The target was thioredoxin from Clostridium.

Target sequence: MIQEINDKSFVNVISNSKKVVVVDFWATWCEPCKMIAPILEEIAGELKESLEIIKINDDKNREAVDKYGISNIPTMLIFKNGELQESLTGFNPKNKLKEVFSKYI

Starting antibody Fv, numbered sequentially along each chain: VH: EVQLQQSGAELVKPGASVKLSCKASGYTFTSDNMHWVKQRPGRGLEWIGRILPLFDLIKYNEKFKSKATLTVDKPSSTAYMQLSSLTSEDSAVYYCARKRFNSYSVLDYWGQGTTLTVSS VL: QAVVTQESALTTSPGETVTLTCRSSTGAVGDEIAANWVQEKPDHLFTGLIGGTSRRLPGVPARFSGSLIGNKAALTITGAQTEDEAIYFCALYSEFIYVFGGGTKLTVL

The predicted pose of the binder on its target:
Amino acid sequence: MIQEINDKSFVNVISNSKKVVVVDFWATWCEPCKMIAPILEEIAGELKESLEIIKINDDKNREAVDKYGISNIPTMLIFKNGELQESLTGFNPKNKLKEVFSKYI
Amino acid sequence: EVQLQQSGAELVKPGASVKLSCKASGYTFTSDNMHWVKQRPGRGLEWIGRILPLFDLIKYNEKFKSKATLTVDKPSSTAYMQLSSLTSEDSAVYYCARKRFNSYSVLDYWGQGTTLTVSS
Amino acid sequence: QAVVTQESALTTSPGETVTLTCRSSTGAVGDEIAANWVQEKPDHLFTGLIGGTSRRLPGVPARFSGSLIGNKAALTITGAQTEDEAIYFCALYSEFIYVFGGGTKLTVL
């Protein structure tokens, strides 16, 4: 199961991971977020040795949202070595998500 | 620029059906939700339902399930709402409104409204 | 089905801060219920302002903000202007359906 983080733990999780970290910005009212969630669980399992997927609630974590200028959800931020590599916005099918994430692993 | 152009006013008799249209431009029609809203004077707004063409997802307000039928014509970027078995309670202004699929939950752009008058 | 309650009318003056509220009969606005704000100007001109309870849409003036106050959604206009005179509808969004409030008529002067 993909773990949820918050503003308080965001920097620590991103900076201390040895894997590529994908941060999924979501909200309970977001239909495409709910559609993509099972897809992300599949990818997280398939790439678990190289990739960590975590989620952060857009409504409850305004510091992270403001810092990265999140204006649409779902948005996935891809971090490597604590540095943002790419942002992916909107619903995407599994093959596209896996293709994008794999560029950094 | 996003524009939603609705069909003109309709005057119809009770018991008939009518099909209202909403032609969209300025965005990728199939990728976003089209919603329909009813406005009667003094009654505020009522949500009728929505259609998302990309995934063929349709959802209705329970109150309107047997009254309204939502369809689209993807090549013409046009959404339709058919209202059946019309009564005087169906006299209203009807709006189409867009909700971006990959964004917040607000209806951001609205059509100009179509006035439906059901008169005997 | 939920009933969404708004003030029927409010009056303010240019430069003042005014807050409109929105309440659901069935639950607290927040985790499972997103509030949305739509403006109706004269001649039936509808425009979305706020989605996801607090997220201002592109092009919406910064004086409009959305928030939660207790169990209610709030639309705050900081430094109201005469062009803000309009009817403001709250729409609560839950499980992919909307329920609209009755609208608040805001008079500015």

All structures and changes in binding described here were predicted by computation, and none was checked by experiment.

The first mutant changed heavy Phe101 to Leu, in CDR-H3, and was predicted to bind far worse than the starting design, which served as the baseline. The phenylalanine had packed against target Glu31, Pro32, Met35 and Phe91, a largely nonpolar patch where a helix meets a loop. With leucine, the complex could not be modelled reliably. Leucine is also hydrophobic, but smaller and branched, so the patch probably needed the broad, flat face of a ring.

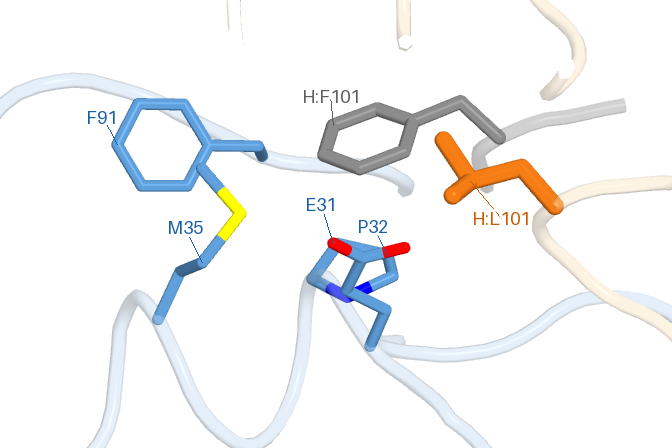
Heavy Phe101 to Leu beside target Glu31, Pro32, Met35 and Phe91, with the old side chain gray, the new one orange and the target's residues blue. Throughout, dashed lines are the polar contacts of just the one model drawn; a bond that most other predictions lack is treated as absent in the text.

Heavy Phe101 to Tyr, combined with heavy Ser103 to Glu, gave a much poorer predicted binder. Tyrosine kept the ring but brought a hydroxyl to the nonpolar patch, while glutamate replaced a small side chain that had hydrogen-bonded to target Asn72 with a longer, charged one. No trustworthy arrangement emerged, and either swap could have been responsible.

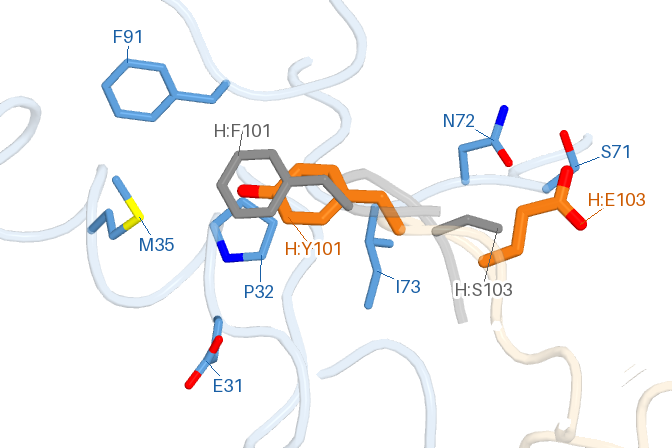
Heavy Phe101 to Tyr and Ser103 to Glu, with target Pro32, Met35, Asn72 and Phe91.

Predicted affinity decreased sharply when heavy Leu57 to Glu was paired with heavy Phe101 to Leu. Leu57, in CDR-H2, had only grazed target Glu31, and an acid there might have repelled it. However, the swap at 101 had already left the binding mode uncertain by itself, so the same result here said little about position 57.

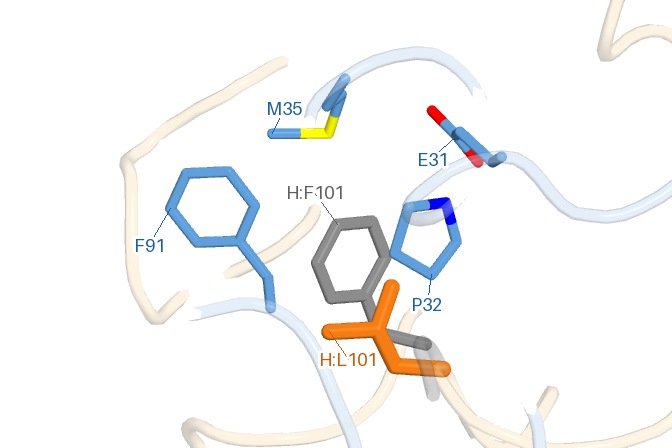
Heavy Phe101 to Leu near target Glu31, Pro32, Met35 and Phe91.

A mutant with heavy Arg50 to Tyr and light Asp31 to Asn was predicted to bind about as well as the baseline, which stayed in place. In CDR-H2, the salt bridge from Arg50 to target Glu31 became a hydrogen bond from tyrosine. In CDR-L1, asparagine kept the backbone hydrogen bond to target Thr28 but packed against target Lys60 instead of forming a salt bridge with it. Heavy Asn33 also gained a hydrogen bond to target Glu31, as did heavy Tyr104 to target Asp58. These neutral bonds may have made up for the lost charge pairs.

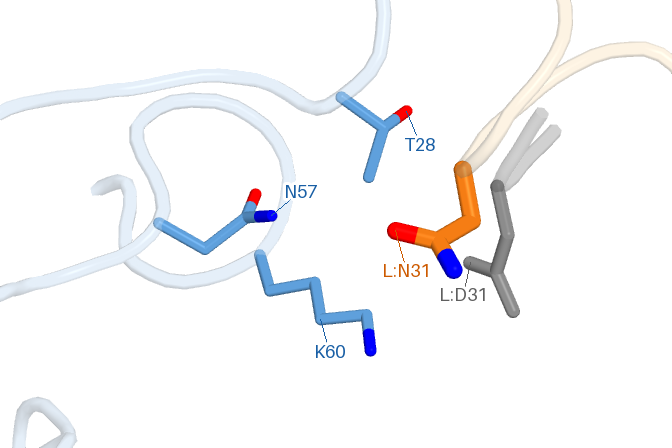
Light Asp31 to Asn with target Thr28, Asn57 and Lys60.

Changing heavy Tyr104 to Arg, in CDR-H3, was computed to be highly unfavorable. The tyrosine had lain against target Trp29 and Ser71 and hydrogen-bonded to the backbone of that serine. The arginine mutant found no dependable placement. A flexible, charged side chain was presumably a poor substitute for a rigid ring that could both pack against tryptophan and offer a hydroxyl.

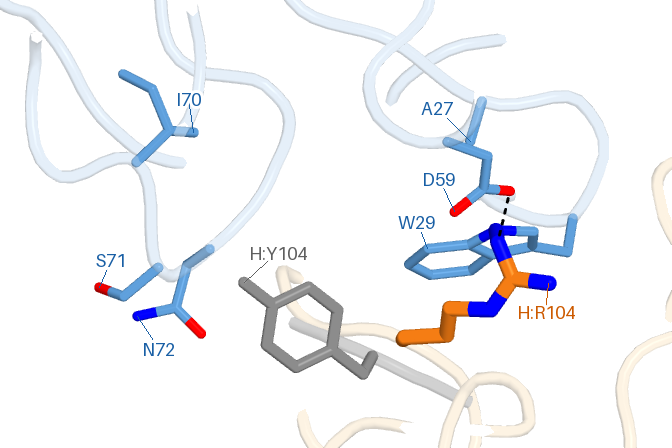
Heavy Tyr104 to Arg among target Trp29, Ile70, Ser71 and Asn72.

Next door, heavy Ser105 to Gly was predicted to bind much more weakly. Serine had made only glancing contact with target Trp29, too little to explain why the mutant's position on the target became uncertain. Glycine allows more backbone conformations and may have loosened this part of CDR-H3.

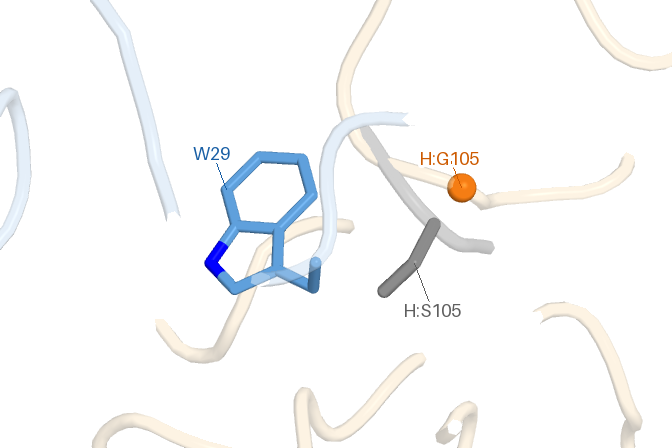
Heavy Ser105 to Gly beside target Trp29.

With heavy Arg100 to Leu and light Gly30 to Ala, predicted affinity increased, and this mutant became the baseline. In CDR-H3, leucine gave up the arginine's hydrogen bond to target Asn72 and made no lasting contact of its own. Light position 30, in CDR-L1, had no persistent contact before or after. Elsewhere, light Asp31 began to pack against target Lys60, and light Arg55 stopped packing against the like-charged target Arg62. Easing that repulsion or steadying a loop might have helped, but the contacts offered no clear explanation, and neither swap could be credited alone.

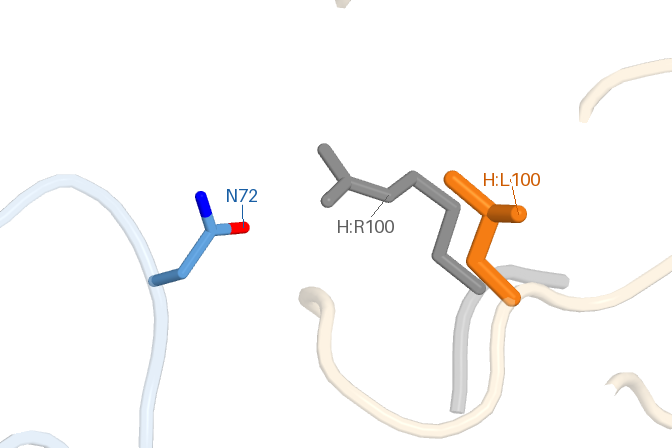
Heavy Arg100 to Leu near target Asn72.

Light Gly52 to Ile, in CDR-L2, produced a far poorer predicted binder. The glycine had just brushed target Trp29 and Asp59, and with isoleucine no convincing complex was obtained. There may have been no room for a bulky side chain, or the loop may have needed a backbone shape that only glycine adopts easily.

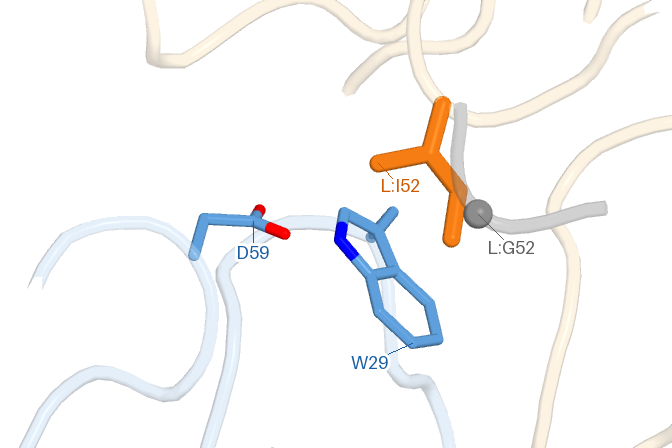
Light Gly52 to Ile with target Trp29 and Asp59.

Heavy Ser103 to Gly was predicted to bind more tightly and was carried forward into the baseline. The serine's hydrogen bond to target Asn72 disappeared, leaving glycine in faint contact with target Trp29, Asn72 and Ile73. Its neighbors gained, however: heavy Asn102 formed a backbone-to-backbone hydrogen bond with target Ile73, heavy Tyr104 packed against target Asp58, and heavy Ser105 against target Trp29. Removing the side chain probably let CDR-H3 settle closer, a fit worth more than the bond it cost.

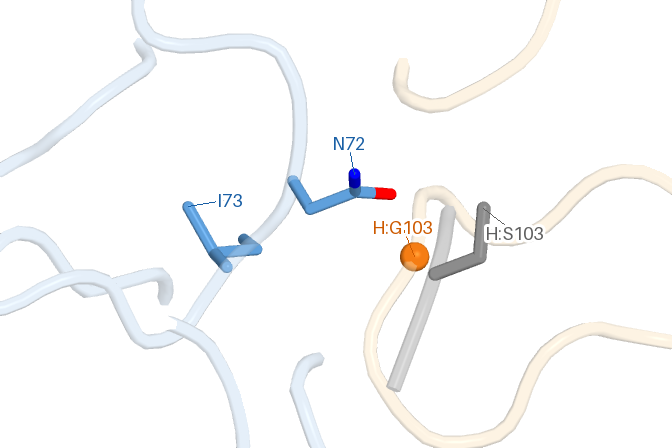
Heavy Ser103 to Gly beside target Asn72 and Ile73.

Lengthening heavy Asn102 to Gln caused a large decrease in predicted affinity. Glutamine kept the backbone bond to target Ile73 and the packing on target Gly90, but lost the hydrogen bond to the backbone of target Phe91. Heavy Tyr104 also lost its hydrogen bond to target Asp58 and its packing on that residue and Ile73, bonding to the backbone of target Ser71 instead. The extra methylene seemed to misplace the amide and disturb the loop around it.

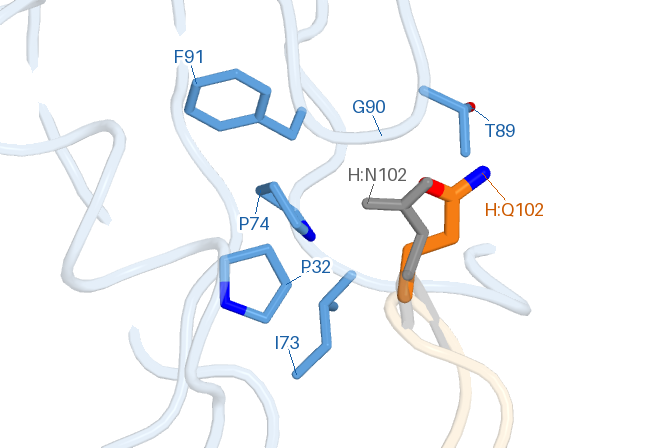
Heavy Asn102 to Gln with target Ile73, Gly90 and Phe91.

The pairing of heavy Asn102 to Phe with light Gly52 to Arg was computed to be strongly unfavorable. Phenylalanine had no amide to offer the backbone of target Phe91, and arginine put a long side chain near target Trp29 and Asp59, where isoleucine had already fared badly. The binding geometry could not be established, and either swap might have caused crowding.

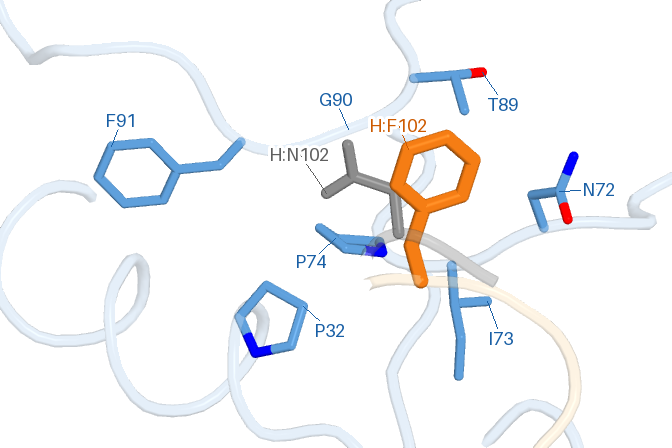
Heavy Asn102 to Phe near target Ile73, Pro74, Gly90 and Phe91.

Heavy Asn102 to Leu, made alone, was also predicted to bind far worse. Leucine packed against target Pro32 and Gly90, but the hydrogen bonds to target Ile73 and Phe91 were gone. Heavy Tyr104 lost its hold on target Asp58 and Ser71, although heavy Leu57 gained packing on target Met35. Since leucine is close to asparagine in size, this result and the glutamine one suggested that the site needed both a polar group and the right length.

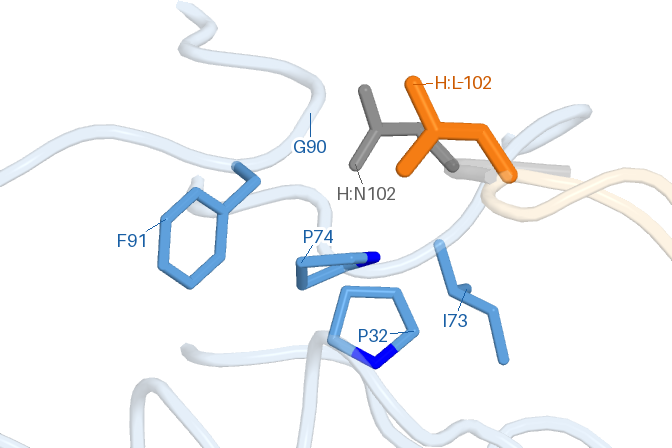
Heavy Asn102 to Leu with target Pro32, Ile73, Gly90 and Phe91.

Heavy Gly103 to Phe together with heavy Tyr104 to Asp made a much poorer predicted binder. The first swap put bulk where removing a side chain had helped. The second took away the ring that packed on target Trp29, Asp58, Ser71 and Ile73, and replaced a hydrogen-bond donor to Asp58 with a like charge. Either could have explained why no reliable complex formed in the model.

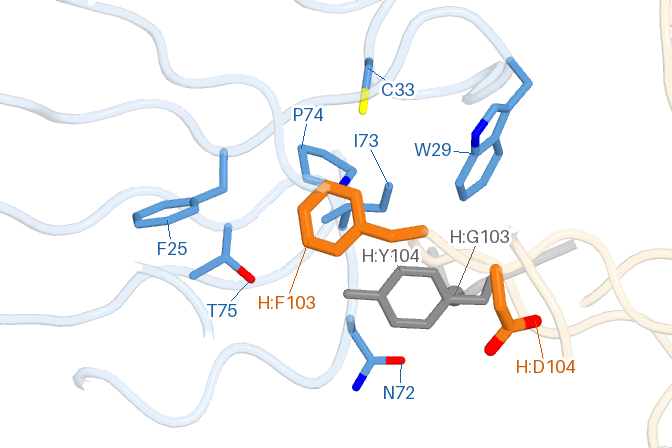
Heavy Gly103 to Phe and Tyr104 to Asp, laid onto the earlier design's pose, with target Trp29, Asn72, Ile73 and Pro74.

The mutant carrying light Asp31 to Ala and light Tyr93 to Phe was predicted to bind more weakly. Alanine still packed on target Lys60 but lost the salt bridge to it and the backbone hydrogen bond to target Thr28. In CDR-L3, phenylalanine packed on target Trp29 as tyrosine had. Farther off, heavy Asn102 lost its backbone bond to target Ile73, and heavy Tyr104 its packing on target Asp58. The lost polar contacts at light 31 were a plausible cause, though the missing hydroxyl at 93 could have contributed.

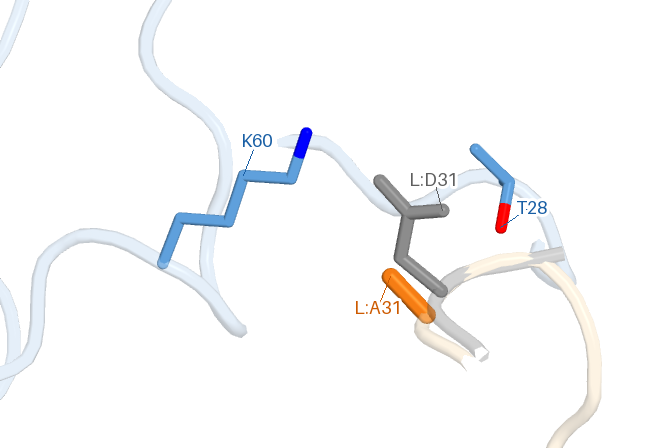
Light Asp31 to Ala beside target Thr28 and Lys60.

Heavy Lys99 to Gln, at the base of CDR-H3, was computed to be favorable and joined the baseline. Neither residue made sustained contact with the target, so the contacts did not explain the gain. Removing a positive charge may have helped the loop hold its bound shape.

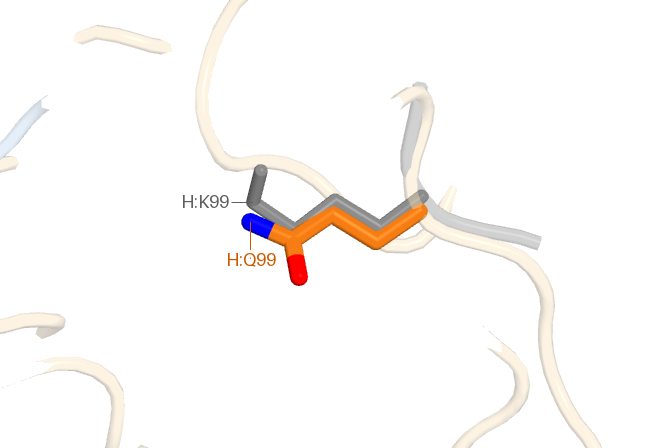
Heavy Lys99 to Gln, with no target residue close enough to be drawn.

Predicted affinity decreased with heavy Arg50 to Lys. The salt bridge to target Glu31 survived, and packing was even added by heavy Leu57 on target Met35 and heavy Phe101 on target Glu31, so the loss was not obvious from the contacts. Since tyrosine had been tolerated here in a double mutant, reach and hydrogen-bond geometry may have mattered more than charge alone.

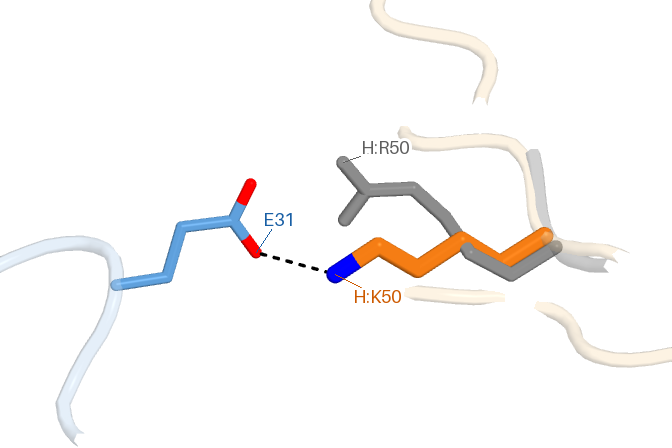
Heavy Arg50 to Lys facing target Glu31.

Heavy Arg50 to Phe with heavy Phe101 to Tyr was predicted to bind far worse. Phenylalanine at 50 could offer target Glu31 neither a charge nor a hydrogen bond, and tyrosine again brought a hydroxyl toward target Pro32, Met35 and Phe91. The antibody could not be placed with any certainty, and the effects of the two swaps could not be separated.

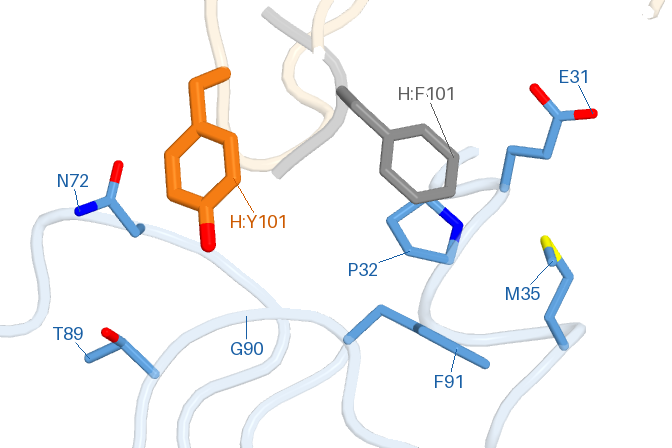
Heavy Phe101 to Tyr, laid onto the earlier design's pose, with target Glu31, Pro32, Met35 and Phe91.

The best design overall carried heavy Lys99 to Gln, Arg100 to Leu and Ser103 to Gly, plus light Gly30 to Ala. It was predicted to bind far better than the starting design, with a confidently modelled interface.

Final sequence: VH: EVQLQQSGAELVKPGASVKLSCKASGYTFTSDNMHWVKQRPGRGLEWIGRILPLFDLIKYNEKFKSKATLTVDKPSSTAYMQLSSLTSEDSAVYYCARQLFNGYSVLDYWGQGTTLTVSS VL: QAVVTQESALTTSPGETVTLTCRSSTGAVADEIAANWVQEKPDHLFTGLIGGTSRRLPGVPARFSGSLIGNKAALTITGAQTEDEAIYFCALYSEFIYVFGGGTKLTVL

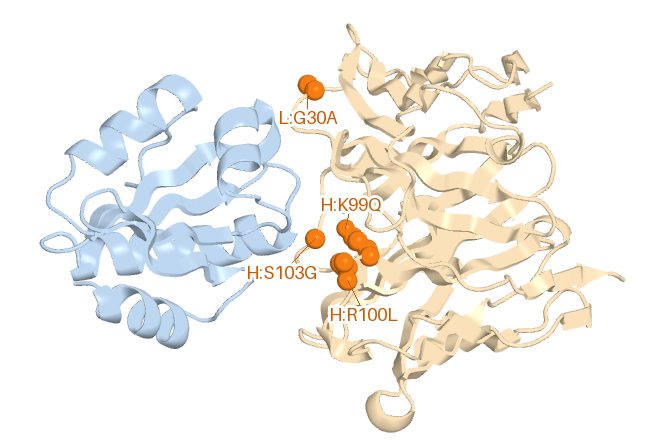
The whole final complex, with the target pale blue, the binder pale orange and the side chains that differ from the start as orange spheres.

The predictions favored aromatic rings on the target's nonpolar surfaces: heavy Phe101 and Phe55 against target Met35 and Phe91, and heavy Tyr104 and light Tyr93 against target Trp29. They favored a short amide at heavy 102 for the backbone of target Phe91, glycine at heavy 103 and light 52, and serine over glycine at heavy 105. Target Glu31 was well served by heavy Arg50, and target Lys60 by light Asp31, although neutral hydrogen-bonding replacements were tolerated together. Light Arg55 paired with target Asp58 and light Phe96 packed on target Glu31 and Lys34, but neither was varied.

The changes to avoid, by these predictions, were removing the rings at heavy 101 or 104, lengthening heavy 102 or making it nonpolar, shortening heavy 50 to lysine, and adding bulk at the glycines. The predicted gains came from swaps beside the main contacts, which left those anchoring side chains intact.